# Substitutions in a nanobody directed at peptidyl-tRNA hydrolase

The nanobody covered a charged helix on peptidyl-tRNA hydrolase and an adjoining patch where lysines surround nonpolar side chains. All structures and binding outcomes were predictions drawn from modelled interfaces, not measurements.

Target sequence: MGLKQVLLLRDDVGMSCGKMISQGSHACLKAYRKLEDGKAEEWLNTGGKKIALAVSEEELIKRFQRAKDQGLTAAMVKDAGMTEIEPGTKTAAAIGPDKESEVDKVTGDLKLMK

Starting nanobody: QVQLVESGGGLVQPGGSLRLSCAASGITIRYAILGWYRQAPGKQRELVARSLSSKYTEYADSVKGRFTISRDNDKSTVYLQMNSLKPEDTAVYYCNIDWDTDDDPGVANSWGQGTQVTVSS

Backbone model:
Amino acid sequence: MGLKQVLLLRDDVGMSCGKMISQGSHACLKAYRKLEDGKAEEWLNTGGKKIALAVSEEELIKRFQRAKDQGLTAAMVKDAGMTEIEPGTKTAAAIGPDKESEVDKVTGDLKLMK
Amino acid sequence: QVQLVESGGGLVQPGGSLRLSCAASGITIRYAILGWYRQAPGKQRELVARSLSSKYTEYADSVKGRFTISRDNDKSTVYLQMNSLKPEDTAVYYCNIDWDTDDDPGVANSWGQGTQVTVSS
Repeated sequence: MGLKQVLLLRDDVGMSCGKMISQGSHACLKAYRKLEDGKAEEWLNTGGKKIALAVSEEELIKRFQRAKDQGLTAAMVKDAGMTEIEPGTKTAAAIGPDKESEVDKVTGDLKLMK
Repeated sequence: QVQLVESGGGLVQPGGSLRLSCAASGITIRYAILGWYRQAPGKQRELVARSLSSKYTEYADSVKGRFTISRDNDKSTVYLQMNSLKPEDTAVYYCNIDWDTDDDPGVANSWGQGTQVTVSS
């Protein structure tokens, strides 16, 4: 059972593909900076598995909090307001990288971002 | 400096009601995750209710339908309305403020000093 990071991306705010990529990248990096020694190497050495999931505002906020409650690595991203969406809008989150079975308990029912 | 002051606790009979308040100073609560926790003697602190935003709340199963968390962002105050109180609700109740992002590391997860709620005949 390997390590997995999940990126939660709002698909209900009109973000362009480029914006989704940049916001997801921010989330990934913020979560990476929180990792304990050794976990980043384990994750990267096994391929750095990442899965992007589509979420509503409610799903984003509730799943982020659920991850924190379960002791998982989690990071939230807000838009700075420089583009097509309202400043301070929560746009993305990262959960993990953590043990895949634990990440799945929080995110396993969410839909893939297509 | 962030300060959280709980009030509204006390002694109440089973079936009664109390309203807890937590006044926050030194911080705006608009973008914070706000919570009420409780700790009975000999037990671990447990979540009672959480306001994730102005739109989203969560409750422990044991208090659903009886307790209501609310916030007044303009007064920097969070409330817990407790109805149909039971002896099992006896505990010290703590107010908690946490952030919904990591962008402000200077504002740490903050706790109040607690207010006692005792439910007994």

Numbering is sequential along each chain and follows no antibody scheme. All substitutions were in the binder's recognition loops, CDR1 to CDR3, and each variant was built on and compared with the best design so far.

## Variant 1

The substitutions were isoleucine 33 to asparagine (CDR1), leucine 52 to isoleucine (CDR2) and threonine 101 to aspartate (CDR3). Ile33 had grazed target Gln65, Leu52 had rested against target Ile61, Lys62 and Gln65, and Thr101 against target Met76 and Lys78. With these present, the predicted hold tightened, and all were kept.

Asn33 still grazed Gln65, Ile52 left it, and Asp101 formed a salt bridge with Lys78. The pose shifted, adding hydrogen bonds from binder Tyr37 to target Asp69 and from the binder's Thr57 backbone to Lys62. Either the charge pairing or the shift may have helped.

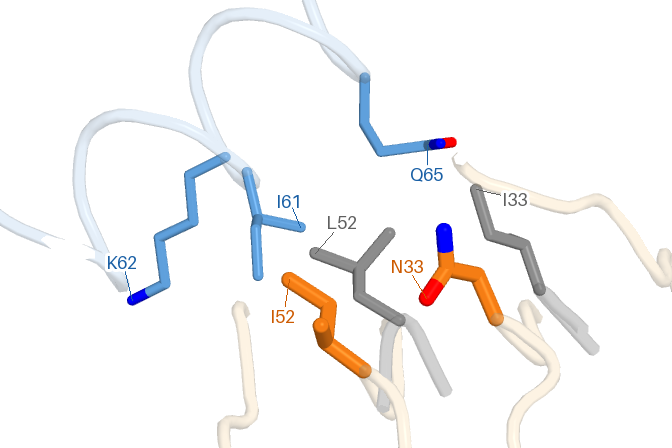
Leucine 52 to isoleucine and isoleucine 33 to asparagine, with old side chains gray, new ones orange, and target Ile61, Lys62 and Gln65 blue. Only one of the repeated predictions is pictured each time, with dashes for its possible hydrogen bonds; some don't hold up in repeat predictions, and the text doesn't count them.

## Variant 2

Tyrosine 31 to isoleucine and asparagine 33 to glutamine (CDR1) accompanied aspartate 102 to leucine (CDR3). Tyr31 had lacked a steady partner, Asn33 had brushed target Gln65, and Asp102 had formed salt bridges with target Lys30 and Lys34. The result was a large loss of predicted affinity. No reliable pose emerged, leaving the cause unresolved.

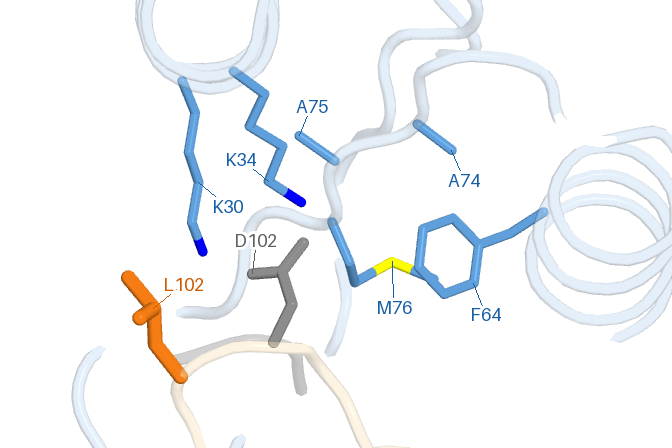
Aspartate 102 to leucine, overlaid on the earlier pose near target Lys30 and Lys34.

## Variant 3

This variant combined tyrosine 56 to glutamine (CDR2) with tryptophan 99 to phenylalanine and aspartate 100 to glutamine (CDR3). Tyr56 had hydrogen-bonded to target Glu57, the Trp99 backbone to target Lys68, and Asp100 had paired with target Lys90. The set badly hurt predicted binding. Placement was uncertain, but neutralizing Asp100 plausibly contributed.

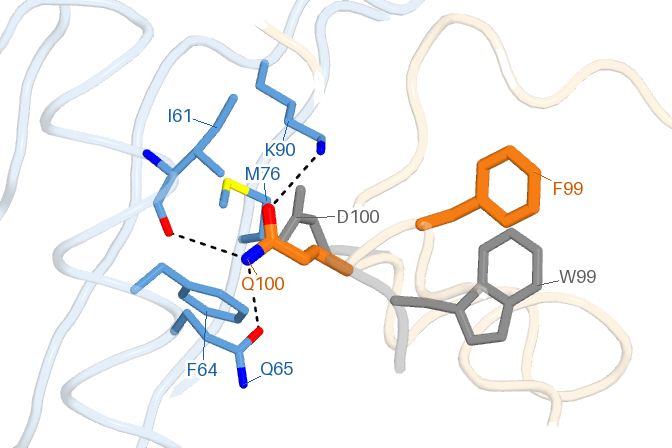
Aspartate 100 to glutamine and tryptophan 99 to phenylalanine, with target Phe64, Gln65 and Lys90.

## Variant 4

Threonine 57 to arginine (CDR2) came with aspartate 102 to phenylalanine. The Thr57 backbone had bonded to target Lys62, and Asp102 had paired with target Lys30 and Lys34. Modelling indicated a much weaker interface, without a dependable pose. Arginine may have been repelled by Lys62.

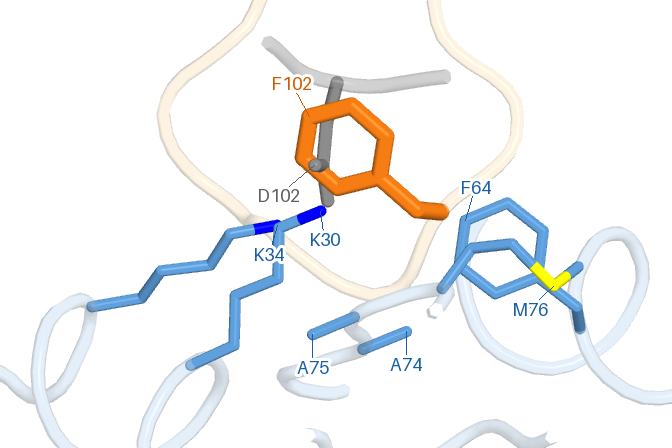
Aspartate 102 to phenylalanine, overlaid on the earlier pose near target Lys30, Lys34 and Phe64.

## Variant 5

Serine 54 to aspartate (CDR2) joined aspartate 98 to asparagine (CDR3). Ser54 had made no lasting contact, while Asp98 had formed a salt bridge with target Lys68. With both in place, the predicted grip tightened, and both were carried forward.

Asp54 found no partner, and Asn98 hydrogen-bonded to target Gln65. A neutral amide may suit that site, though neither substitution was tested alone.

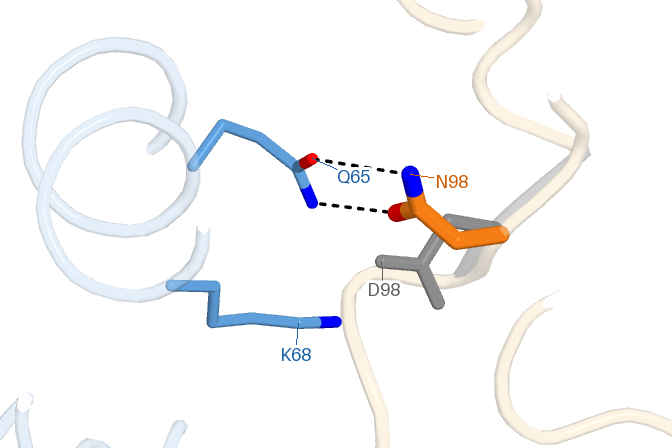
Aspartate 98 to asparagine, with target Gln65 and Lys68.

## Variant 6

The substitutions were arginine 50 to leucine (CDR2), tyrosine 56 to arginine and aspartate 100 to asparagine. The old residues had engaged target Asp69, Glu57 and Lys90, respectively. Predicted affinity fell sharply, and no clear pose remained. Removing the salt bridges of Arg50 and Asp100 was a likely factor.

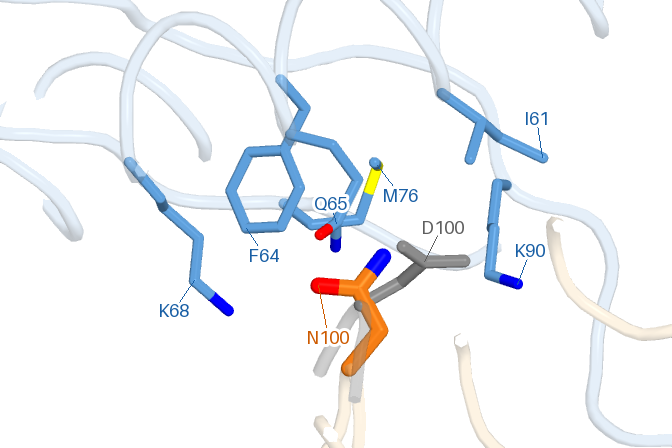
Aspartate 100 to asparagine, overlaid on the earlier pose near target Phe64, Gln65 and Lys90.

## Variant 7

Here threonine 28 to aspartate (CDR1) accompanied aspartate 102 to leucine. Thr28 had lacked steady contacts, and Asp102 had paired with target Lys34. The pair hurt predicted binding.

Neither new residue engaged the target. Binder Asp100 gained contact with target Met76, but binder Trp99 lost its backbone bond. Giving up a salt bridge without a replacement at position 102 may explain the decline.

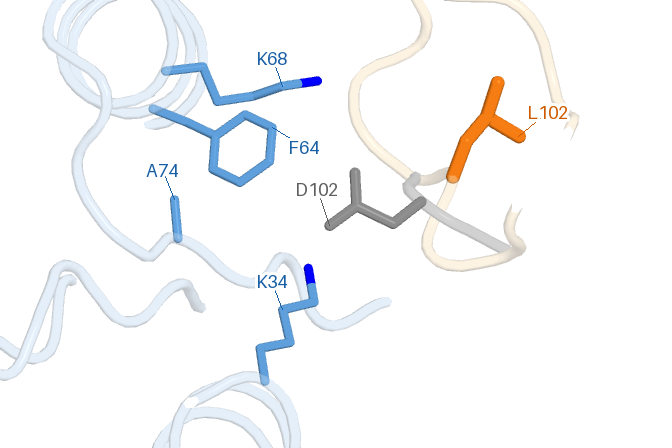
Aspartate 102 to leucine, with target Lys34, Phe64 and Lys68.

## Variant 8

This variant carried threonine 57 to asparagine, aspartate 100 to leucine and aspartate 102 to glutamate. The original residues had bonded to target Lys62, Lys90 and Lys34, respectively. The model indicated a greatly weakened interface and gave no trustworthy placement. Leucine's inability to reproduce Asp100's polar bonds probably mattered.

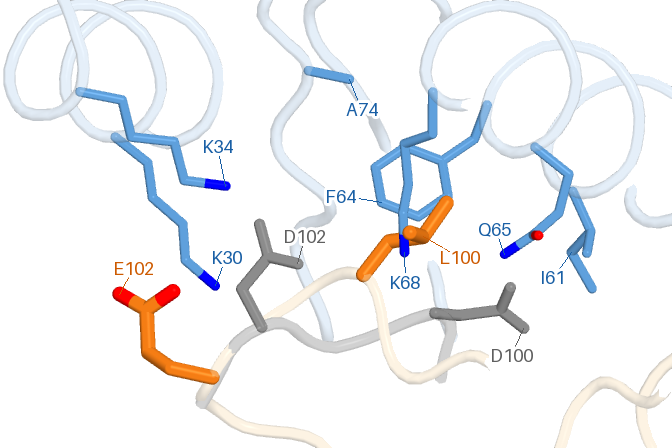
Aspartate 100 to leucine and aspartate 102 to glutamate, overlaid on the earlier pose near target Lys34, Phe64 and Gln65.

## Variant 9

Tyrosine 31 to phenylalanine came with aspartate 100 to glycine. Tyr31 had been unengaged, whereas Asp100 had lain against target Phe64 and bonded to target Gln65 and Lys90. With these changes, the predicted hold loosened greatly.

Phe31 only brushed target Glu86, Gly100 merely skimmed the aspartate's former partners, and binder Trp99 lost its backbone bond. The missing carboxylate was the likeliest cause.

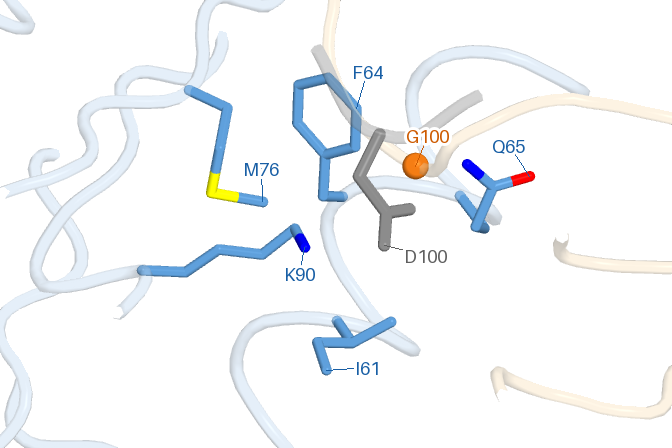
Aspartate 100 to glycine, with target Phe64, Gln65 and Lys90.

## Variant 10

CDR2 received arginine 50 to proline, lysine 55 to leucine and tyrosine 56 to phenylalanine. Arg50 had paired with target Asp69, and Lys55 and Tyr56 with target Glu57. A large loss of predicted affinity followed. The pose was unresolved, but the missing polar groups, or backbone strain from proline, could account for the loss.

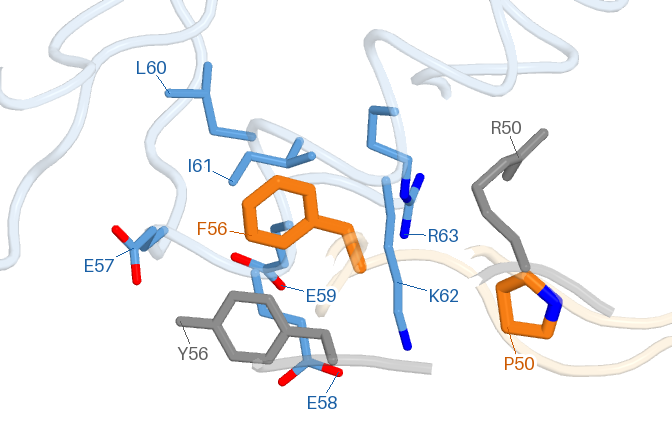
Tyrosine 56 to phenylalanine and arginine 50 to proline, overlaid on the earlier pose near target Glu57, Glu58 and Lys62.

## Variant 11

Tyrosine 56 to asparagine and glutamate 58 to aspartate (CDR2) joined aspartate 103 to tyrosine (CDR3). The old residues had bonded to target Glu57, Arg66 and Lys30, respectively. Predicted binding suffered severely, with no settled pose. The shorter CDR2 side chains may have fallen short of their partners.

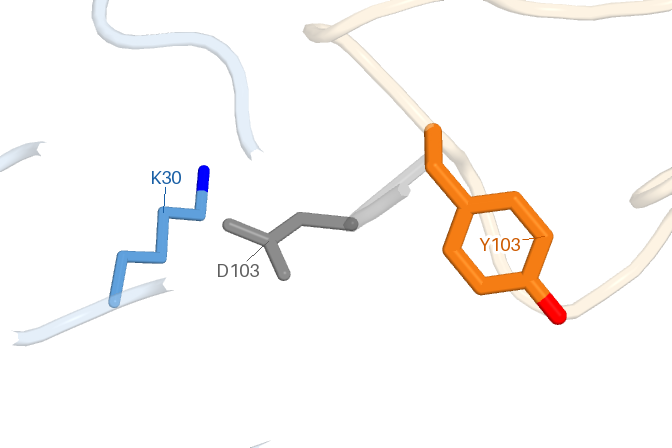
Aspartate 103 to tyrosine, overlaid on the earlier pose near target Lys30.

## Variant 12

CDR3 received asparagine 98 to proline, aspartate 100 to glycine and aspartate 101 to glutamate. These positions had engaged target Gln65, Lys90 and Lys78, respectively. Modelling pointed to a far weaker interface of uncertain geometry. Proline and glycine may have reshaped the loop while removing its polar bonds.

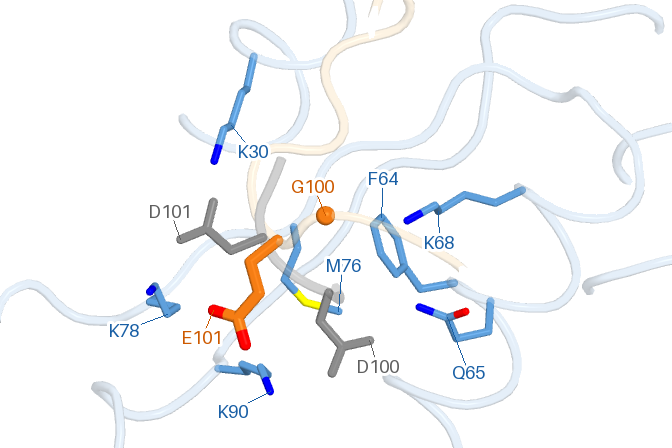
Aspartate 100 to glycine and aspartate 101 to glutamate, overlaid on the earlier pose near target Gln65, Lys78 and Lys90.

## Variant 13

Isoleucine 52 to glutamate accompanied tyrosine 56 to phenylalanine. Ile52 had rested on target Ile61 and Lys62, and Tyr56 had hydrogen-bonded to target Glu57. With this pair, the expected hold was much looser, and placement became unreliable. A charge beside nonpolar Ile61 and the missing hydroxyl were both plausible causes.

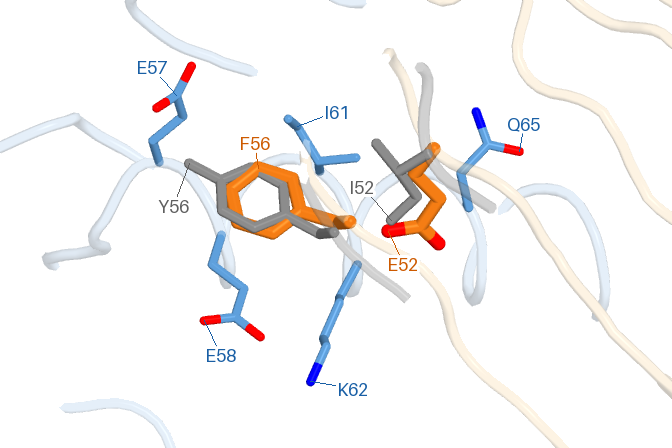
Tyrosine 56 to phenylalanine and isoleucine 52 to glutamate, with target Glu57, Ile61 and Lys62.

## Variant 14

The substitutions were tyrosine 31 to phenylalanine, tyrosine 56 to serine and aspartate 101 to leucine. Tyr31 had been free, Tyr56 had lain against target Glu57 and Glu58, and Asp101 had paired with target Lys78. Predicted affinity dropped steeply. No firm pose emerged, but serine was probably too small to replace tyrosine.

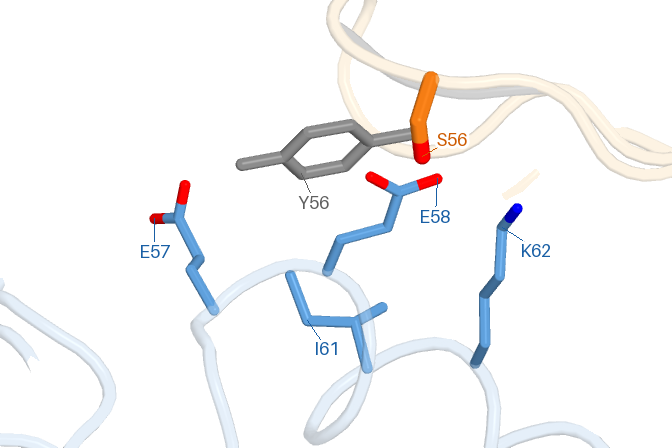
Tyrosine 56 to serine, overlaid on the earlier pose near target Glu57 and Glu58.

## Variant 15

This variant combined asparagine 33 to tyrosine and lysine 55 to tyrosine. Asn33 had leaned on target Gln65, and Lys55 had paired with target Glu57. Together they greatly harmed predicted binding and left the pose in doubt. Crowding or the lost salt bridge may have been responsible.

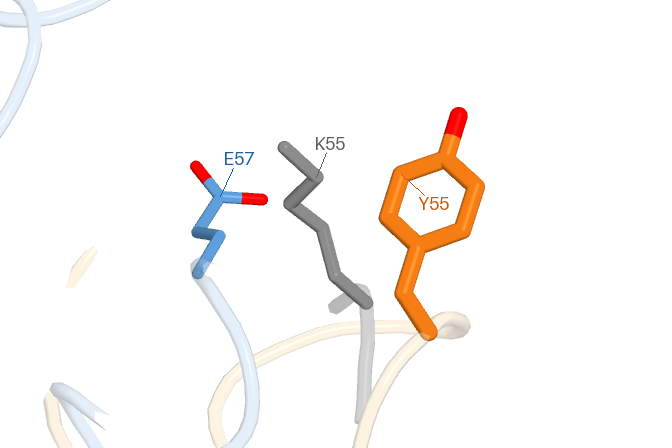
Lysine 55 to tyrosine, overlaid on the earlier pose near target Glu57.

## Variant 16

Isoleucine 52 to asparagine, tyrosine 56 to aspartate and asparagine 98 to histidine replaced residues that had touched target Ile61, Glu57 and Gln65, respectively. The computed interface weakened markedly, with no credible pose. The target's nearby glutamates may have repelled binder Asp56.

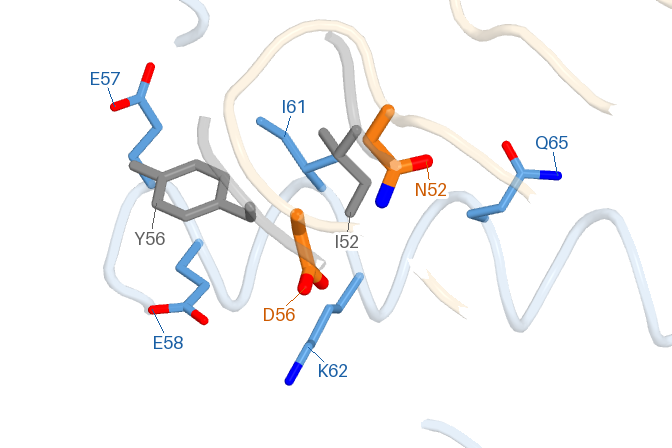
Tyrosine 56 to aspartate and isoleucine 52 to asparagine, with target Glu57, Glu58 and Ile61.

## Variant 17

Tyrosine 31 to lysine came with tyrosine 56 to leucine. Only Tyr56 had made steady contacts, with target Glu57 and Glu58. With both substitutions present, the predicted hold loosened.

Lys31 stayed unengaged. Leu56 kept contact with target Glu58 but not Glu57, and binder Thr57 lost its backbone bond, suggesting that nonpolar bulk only partly replaced tyrosine.

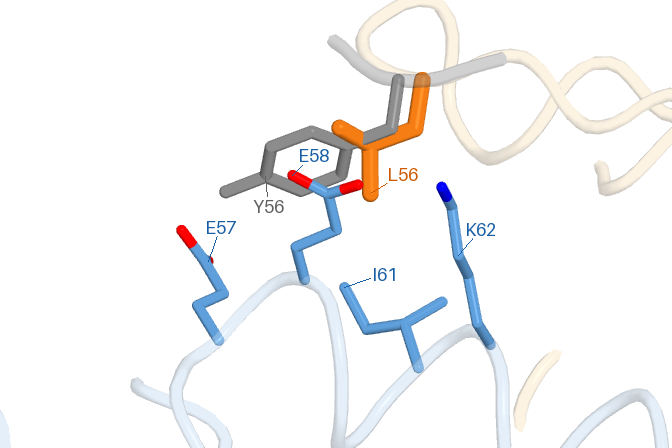
Tyrosine 56 to leucine, with target Glu57, Glu58 and Lys62.

## Variant 18

Aspartate 100 to valine and aspartate 101 to alanine changed the partners of target Lys90 and Lys78, respectively. The outcome was a large loss of predicted affinity. Val100 only grazed target Phe64, and Ala101 scarcely reached Lys78, so the lost charge pairs probably contributed.

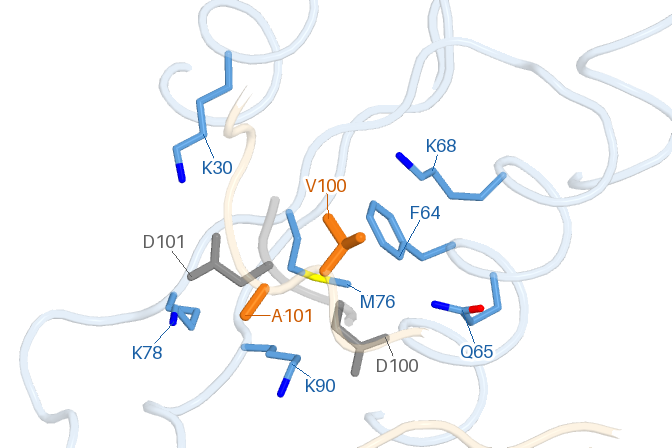
Aspartate 100 to valine and aspartate 101 to alanine, with target Phe64, Lys78 and Lys90.

## Variant 19

CDR3 received aspartate 102 to leucine, valine 107 to lysine and asparagine 109 to glutamate. Asp102 had paired with target Lys34, while the others had lacked steady contacts. The set helped predicted binding and was kept.

Leu102 settled against target Met76, Lys78 and Lys90, Lys107 remained free, and Glu109 brushed target Lys68. Binder Asp101 left Lys78 and paired with target Lys30 and Lys34, while binder Asn33 and Trp99 lost their contacts. The loop apparently rearranged, giving leucine a nonpolar resting place while keeping Lys34 paired. Because Leu102 also appeared in the poorer variants 2 and 7, any benefit probably depended on the accompanying substitutions.

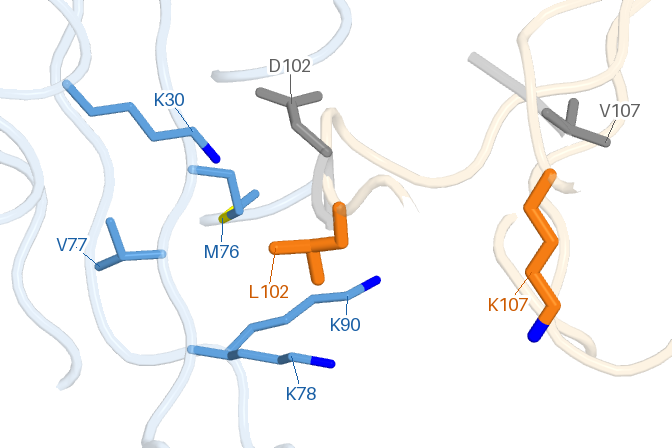
Aspartate 102 to leucine and valine 107 to lysine, with the old binder overlaid on the new pose near target Met76, Lys78 and Lys90.

## What the predictions favor

Variant 19 was the best overall, with a confidently modelled interface and far better predicted binding than the start. It combined the substitutions of variants 1, 5 and 19.

Final nanobody: QVQLVESGGGLVQPGGSLRLSCAASGITIRYANLGWYRQAPGKQRELVARSISDKYTEYADSVKGRFTISRDNDKSTVYLQMNSLKPEDTAVYYCNINWDDLDDPGKAESWGQGTQVTVSS

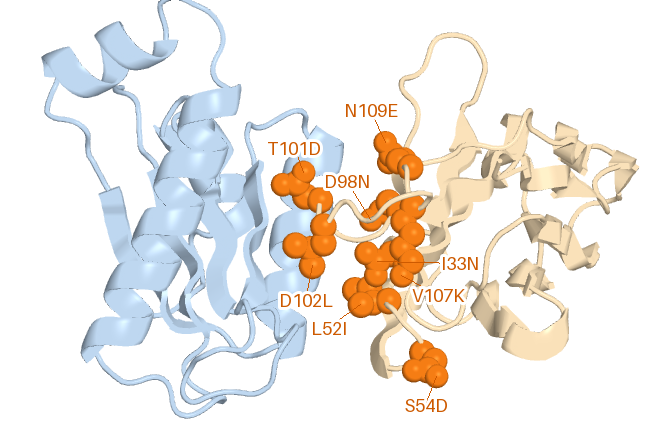
The final complex, with the target pale blue, the binder pale orange and side chains differing from the start as orange spheres.

Along the helix, the predictions favor complementary charges: binder Arg50, Lys55 and Glu58 opposite target Asp69, Glu57 and Arg66. They also favor a nonpolar residue at binder position 52 against target Ile61, and hydrogen bonds from binder Tyr37, Tyr56 and Asn98 to target Asp69, Glu57 and Gln65. At the lysine-rich patch, they favor binder aspartates at 100 and 101, with Leu102 against target Met76 when binder Lys107 and Glu109 are present.

They argue against removing a salt bridge without a compensating contact, and above all against replacing binder Tyr56 or Asp100. Every variant that changed either had weaker predicted binding, although neither was changed alone.